Researcher: The target is a DUF1844 domain-containing protein from a Planctomycetia bacterium: MPLESKFTEQQLFDQLISSLVHTTWVSLGKIKNPITDKIEKDLHMASVNIDMVDMLYKRMDGNLSESEDKYLSQILSELKSNYINDKSQTSDFHSDDSSESEENNFKSDNNSKNKSEKQKSTSKTKNKI

The starting minibinder is: SSEAEEEFFLHAYFFQKLLNAMAAGDEAEVRRLERALREHKTEKYGPARVEEMIREARRLVEAILAQ

The two are predicted to dock like this:
Amino acid sequence: MPLESKFTEQQLFDQLISSLVHTTWVSLGKIKNPITDKIEKDLHMASVNIDMVDMLYKRMDGNLSESEDKYLSQILSELKSNYINDKSQTSDFHSDDSSESEENNFKSDNNSKNKSEKQKSTSKTKNKI
Amino acid sequence: SSEAEEEFFLHAYFFQKLLNAMAAGDEAEVRRLERALREHKTEKYGPARVEEMIREARRLVEAILAQ
Repeated sequence: MPLESKFTEQQLFDQLISSLVHTTWVSLGKIKNPITDKIEKDLHMASVNIDMVDMLYKRMDGNLSESEDKYLSQILSELKSNYINDKSQTSDFHSDDSSESEENNFKSDNNSKNKSEKQKSTSKTKNKI
Repeated sequence: SSEAEEEFFLHAYFFQKLLNAMAAGDEAEVRRLERALREHKTEKYGPARVEEMIREARRLVEAILAQ
């Protein structure tokens, strides 16, 4: 039960998670830096932010609504895919994306329950948010 | 997004950058971040609010790093 807020639990969840996701998109260079209003990348910070969302997802296991679980699994997949793509573009390897050398085991532990793993969120190529 | 959401995202972002800089011992980055906040956000939020943002972020970061 919220103390004095008029937000539902779903709205509170959305506010918390969207802040982490937004900051991750900023660090991935997809949204302007809110301090300076300029685009910049900070892939180390992006990885930390993604790890935070992943940790929360794991700790909330068994206590998420179906929609919350679906959203988190989908956004984690999308963020990780963008991170991997950006990292392979900035690393100094020359052959294939060699994701196997670095990201093949990037799945956090028992990462997602894999409930509906059908998205091609990696195709988010067009617009910045 | 609303003004409240913009302020919330600003706080979250500044805190995370400050935490990373202080964890790395990168004092130049810490000073750069604090200066950037003052330079870019004082007109919108006022100097007292900006200093409060800095003070609270430092306090929280220091508490985390002391663990």

Every structure and outcome here comes from computation rather than experiment.

After F9->N, A12->L and N20->H, does the binder bind more or less avidly?

Modeller: More avidly, by prediction, so this becomes the parent. On binder helix 1, L12 packs against target S19, and H20 against M45 and V48, where their predecessors only brush the target. Binder N9 keeps target H22 but gives up S19. The added packing may outweigh that loss.

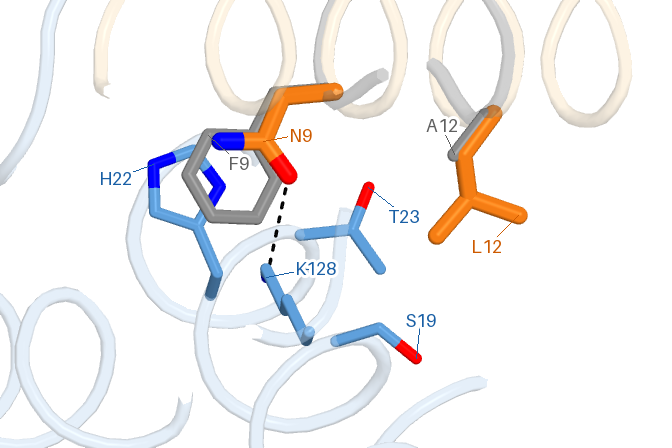
F9->N and A12->L near target S19, H22 and T23, with old side chains gray, new ones orange and target residues blue. These views use one predicted model apiece and draw its polar contacts as dashes; a bond that most other predictions lack is treated as absent in the text.

Researcher: Are Q16->M and H40->K likely to make the binder stickier?

Modeller: Yes, it is predicted to be far stickier, and both carry forward. Binder position 16 trades target M45 and a hydrogen bond to N49 for S19, L20 and T23, a patch that plausibly suits flexible, nonpolar methionine. On helix 2, K40 keeps target I35 but not T36. The binder shifts, gaining a hydrogen bond from H11 to target Q15 and losing K17's salt bridge to target D42.

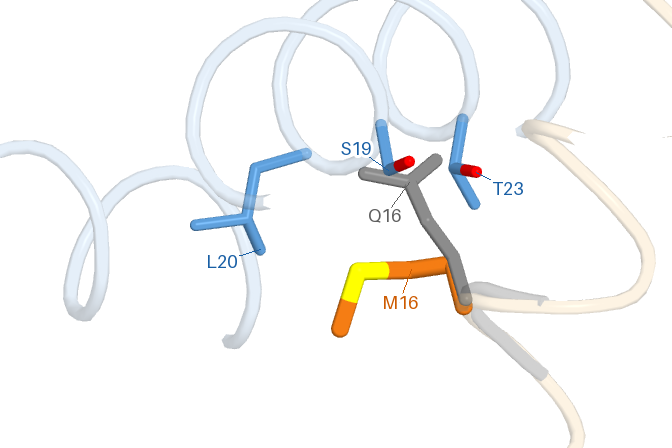
Q16->M beside target S19, L20 and T23.

Researcher: Any binding benefit from L10->M, F15->M and L19->Y?

Modeller: None. They are a large predicted liability. On helix 1, M10 keeps target P34 but loses I35, M15 leaves target Q15 and S19, and Y19 loses a faint touch on target L16. The binder shifts, perhaps because both patches lose support.

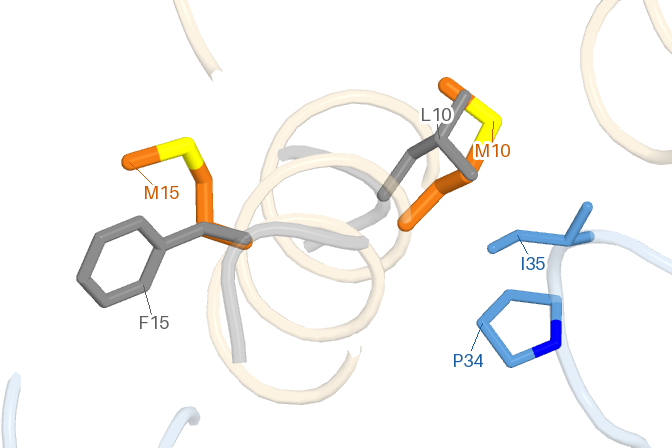
L10->M and F15->M with target P34 and I35.

Researcher: Do A4->E, F15->Q and L60->F give the target a stronger partner than the parent?

Modeller: Yes, a stronger one as modelled, and the new parent. Binder Q15 hydrogen-bonds to target Q15 and S19, polar residues that phenylalanine only rests against. On helix 3, F60 extends leucine's contacts with target F7 and Q15 to L12 and L16, and binder I64 also reaches L16. Binder E4 makes no lasting contact. The gain probably comes from matching polar with polar and oily with oily.

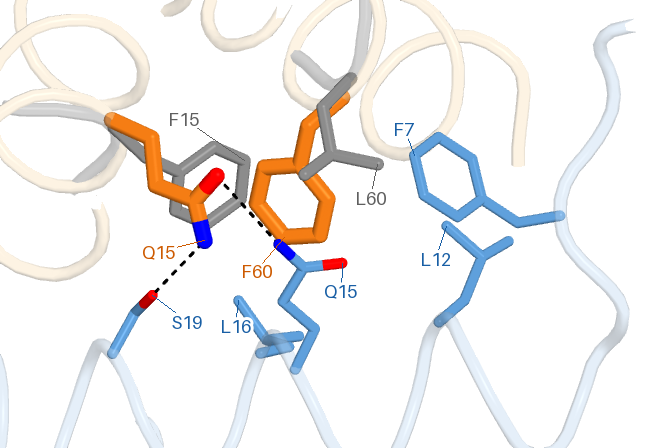
L60->F and F15->Q among target F7, L12, Q15, L16 and S19.

Researcher: Before I order K41->R, F60->Y and I64->L, do they hurt binding?

Modeller: Yes, predicted binding suffers badly. In the parent, K41 hydrogen-bonds to the target's P34 backbone, lies against I35 and forms a salt bridge with D37, while binder F60 and I64 cover the hydrophobic patch. The variant cannot be placed reliably, so contacts cannot identify the cause.

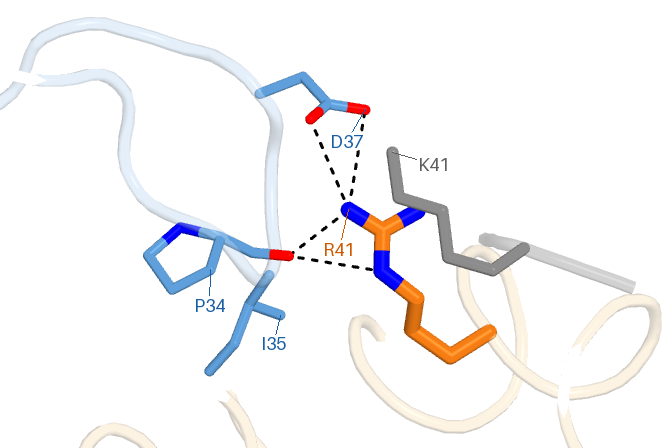
K41->R near target P34, I35 and D37.

Researcher: Does the F60->D, Q67->S variant bind less or more avidly than the parent?

Modeller: Far less avidly, by prediction. Binder D60 loses all of phenylalanine's packing, the terminal S67 lets go of target L12, and the binder moves. A short, charged side chain is probably a poor match for target F7, L12 and L16.

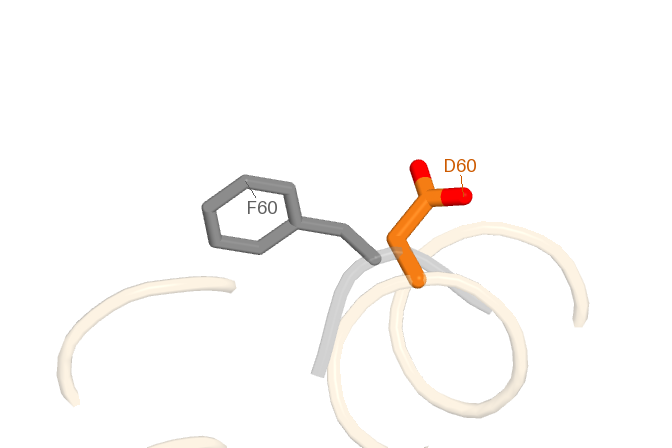
F60->D, with the parent overlaid on the new pose.

Researcher: After Y13->W, Q15->P and I64->M, is binding more or less avid?

Modeller: Much less avid, as computed. The parent's Y13 nestles among target T23, V26, N33, P34 and I35, hydrogen-bonding to N33. Tryptophan may not fit there, while proline cannot make binder Q15's hydrogen bonds and may distort helix 1. With no dependable pose, these remain guesses.

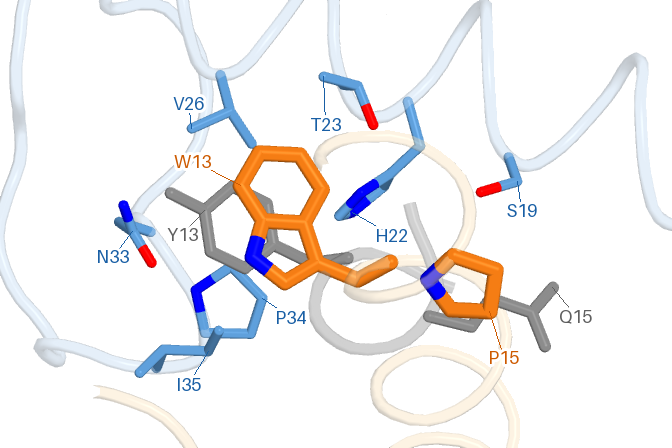
Y13->W and Q15->P with target S19, T23, V26, N33, P34 and I35.

Researcher: Are A36->M and F60->T likely to make the binder stickier?

Modeller: No, it is expected to be far less sticky. M36 on helix 2 reaches target T36, but binder T60 loses the hydrophobic patch, and I64 loses target L12 and L16. Threonine seems too small and polar to hold helix 3 there.

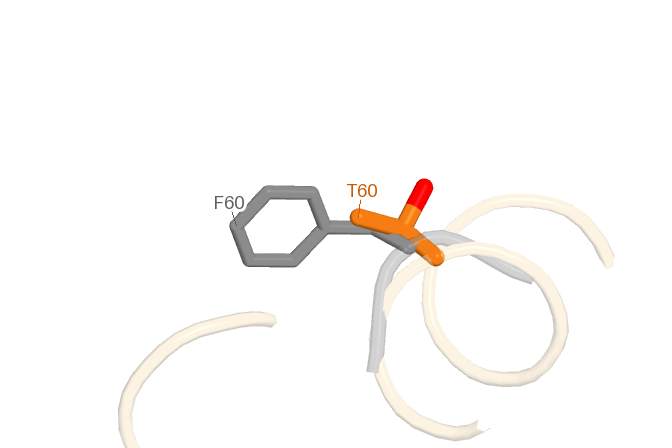
F60->T, with the parent overlaid on the new pose.

Researcher: Any benefit from L12->I, L37->M and A63->L?

Modeller: None, and the predicted cost is large. Binder I12 loses target S18, though M37 sits more fully on target I35. Binder positions 60 and 63 both lose target F7, and I64 and Q67 lose target L12. Leucine may crowd a spot where alanine fits.

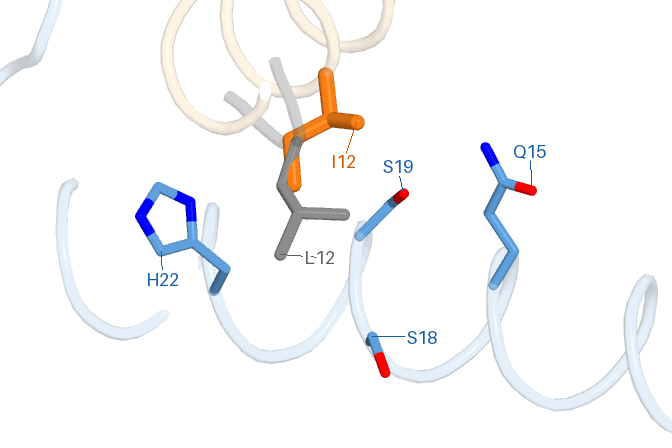
L12->I beside target Q15, S18, S19 and H22.

Researcher: Do A36->V and F60->K give the target a stronger partner?

Modeller: No, a much weaker one, as modelled. Binder V36 settles against target I35, but K60 keeps none of phenylalanine's contacts and the pose changes. This patch appears to welcome positive charge no more than negative.

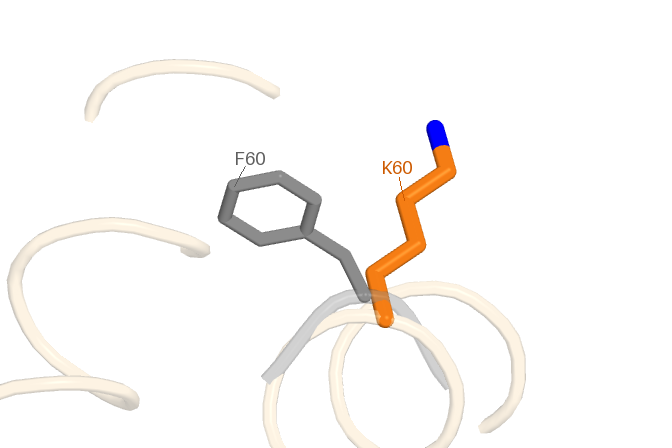
F60->K, with the parent overlaid on the new pose.

Researcher: Before L12->A and K41->Y go on the order sheet, do they hurt binding?

Modeller: Yes, computed binding falls sharply. Binder A12 loses target S18 and a backbone hydrogen bond with S19. Binder Y41 keeps the bond to target P34 but loses I35 and the D37 salt bridge. Binder K40 pairs with D37 instead, apparently without making up the difference.

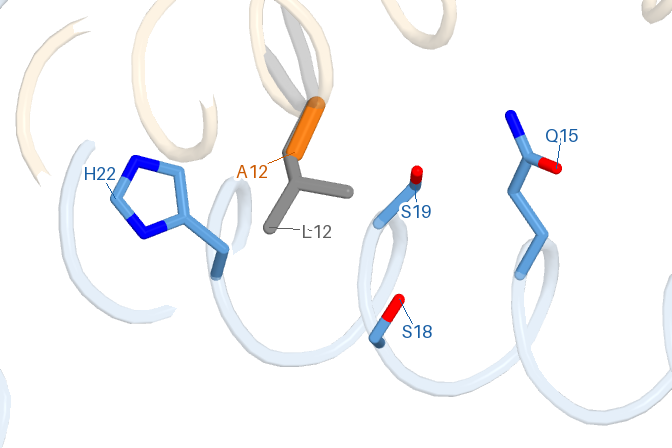
L12->A beside target Q15, S18, S19 and H22.

Researcher: Does the L12->Q, Y13->K, R59->Q variant bind less or more avidly than the parent?

Modeller: Far less avidly, by prediction, with no trustworthy pose to explain why. The parent's L12 lies on target S18, S19 and H22, its Y13 against the loop around P34, and its R59 on F7. Making two neighbouring packing residues polar or charged may undermine helix 1's grip.

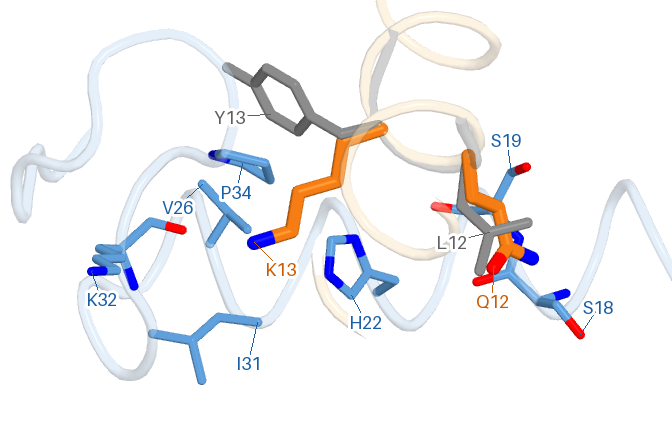
L12->Q and Y13->K overlaid on the parent's pose near target S18, S19, H22, V26 and P34.

Researcher: After M16->F, L37->F and I64->L, does it bind more or less avidly?

Modeller: Much less avidly, as modelled. Binder positions 16 and 64 keep their partners and F37 gains packing on target I35, but binder H20 loses target M45 and a hydrogen bond to N49. A rigid ring at 16 might displace H20, though the contacts only partly explain so large a drop.

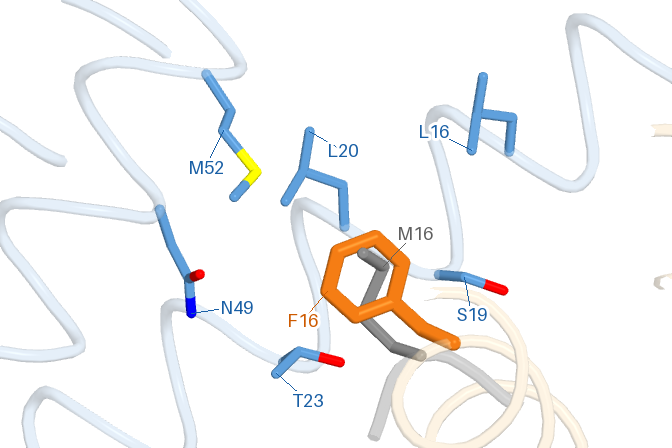
M16->F among target S19, L20, T23, N49 and M52.

Researcher: Are L12->F, K40->R and Q67->Y likely to make it stickier?

Modeller: No, the prediction is less sticky. Yet binder F12 adds target Q15, R40 hydrogen-bonds to the target backbone at I35 and T36, and Y67 bonds to target E9. These added contacts do not explain the decline.

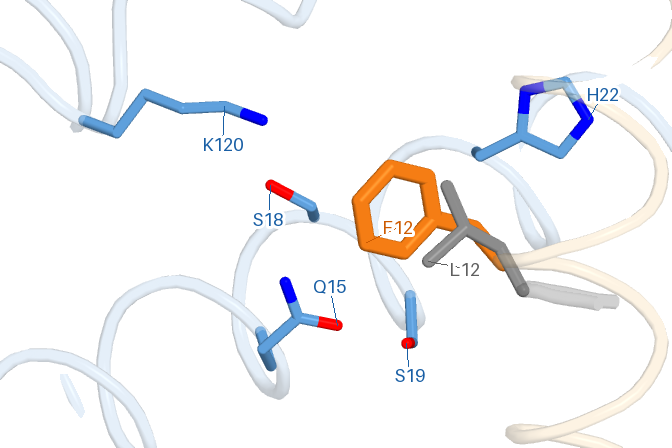
L12->F beside target Q15, S18, S19 and H22.

Researcher: Any binding benefit from H11->Y and Q67->F?

Modeller: None. They are a predicted liability. Binder F67 keeps target L12 and adds E9, but Y11 only grazes target Q15, where histidine makes a hydrogen bond. That bond may be worth more than the extra packing.

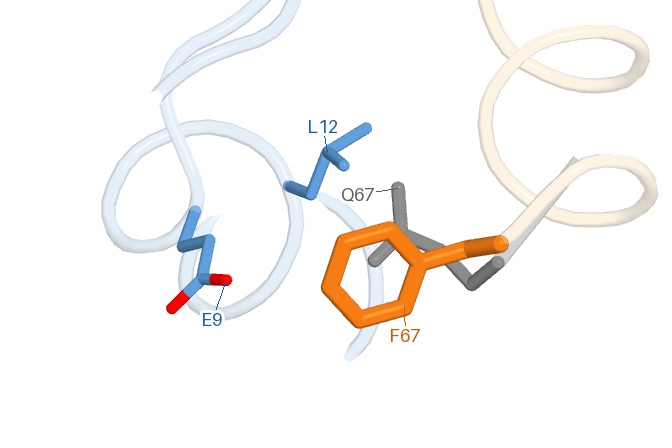
Q67->F near target E9 and L12.

Researcher: Do N9->A, R59->G and I64->Y give the target a stronger partner?

Modeller: No, a far weaker one, as computed. In the parent, these positions meet target H22, F7, and L12 with L16, respectively. Glycine may loosen helix 3 and tyrosine may crowd the leucines, but the variant's placement is too uncertain to tell.

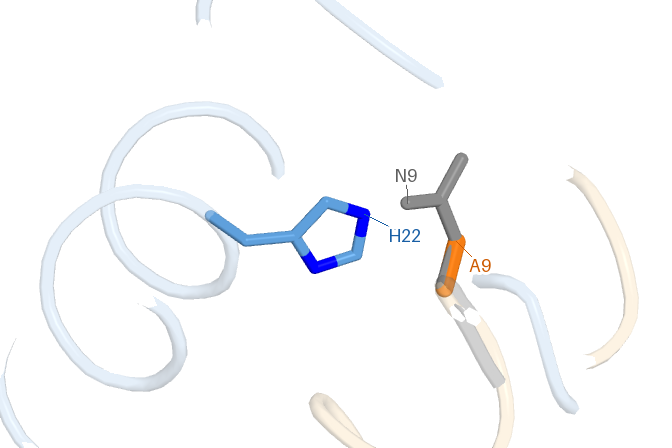
N9->A overlaid on the parent's pose beside target H22.

Researcher: Before I order H11->T, L12->Q and H20->F, do they hurt binding?

Modeller: Yes, predicted binding suffers. Binder T11 loses the bond to target Q15, and F20 trades target M45 and N49 for M52. Binder Q12 hydrogen-bonds to target S18 and S19 in place of leucine's packing, which seemingly does not compensate.

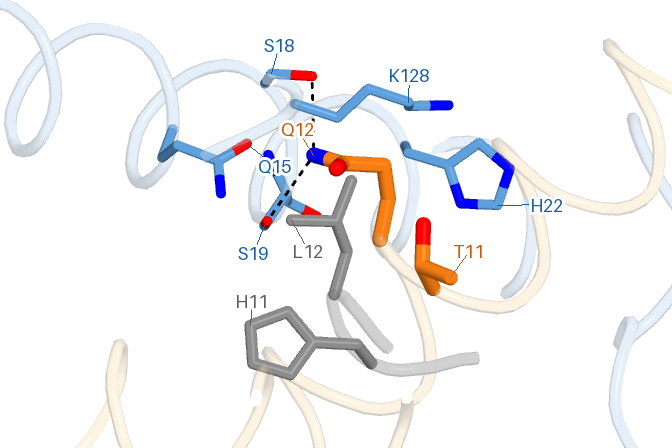
L12->Q and H11->T near target Q15, S18, S19 and H22.

Researcher: Which design comes out best?

Modeller: The fourth trial's, with a confidently modelled interface and far better predicted binding than the start. It carries A4->E, F9->N, A12->L, F15->Q, Q16->M, N20->H, H40->K and L60->F: SSEEEEEFNLHLYFQMKLLHAMAAGDEAEVRRLERALREKKTEKYGPARVEEMIREARRFVEAILAQ

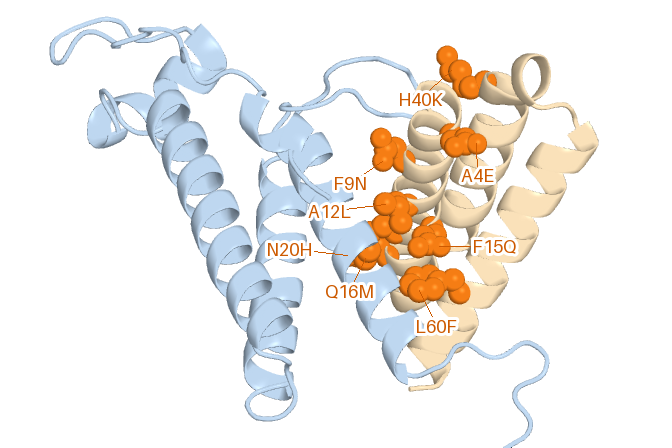
The final complex, with the target pale blue, the binder pale orange and side chains changed from the start as orange spheres.

Researcher: What does this target want from a binder?

Modeller: The predictions favor covering three areas, though substitutions always come in groups, so individual preferences are inferred. Along the target's helices, they favor nonpolar binder L12 and M16 around target S19, flanked by hydrogen-bonding H11, Q15 and H20. At the target loop from N33 to D37, they favor keeping binder Y13 for aromatic packing and a hydrogen bond, L10 for nonpolar contact, and K41 for its positive charge. On target F7, L12 and L16, they favor aromatic binder F60, supported by small A63 and aliphatic I64.

The clearest thing to avoid is a charged or small polar residue at binder position 60. Every variant replacing binder L12, Y13, K41 or I64 also fares worse, and bulkier side chains that add contacts do not necessarily improve predicted binding.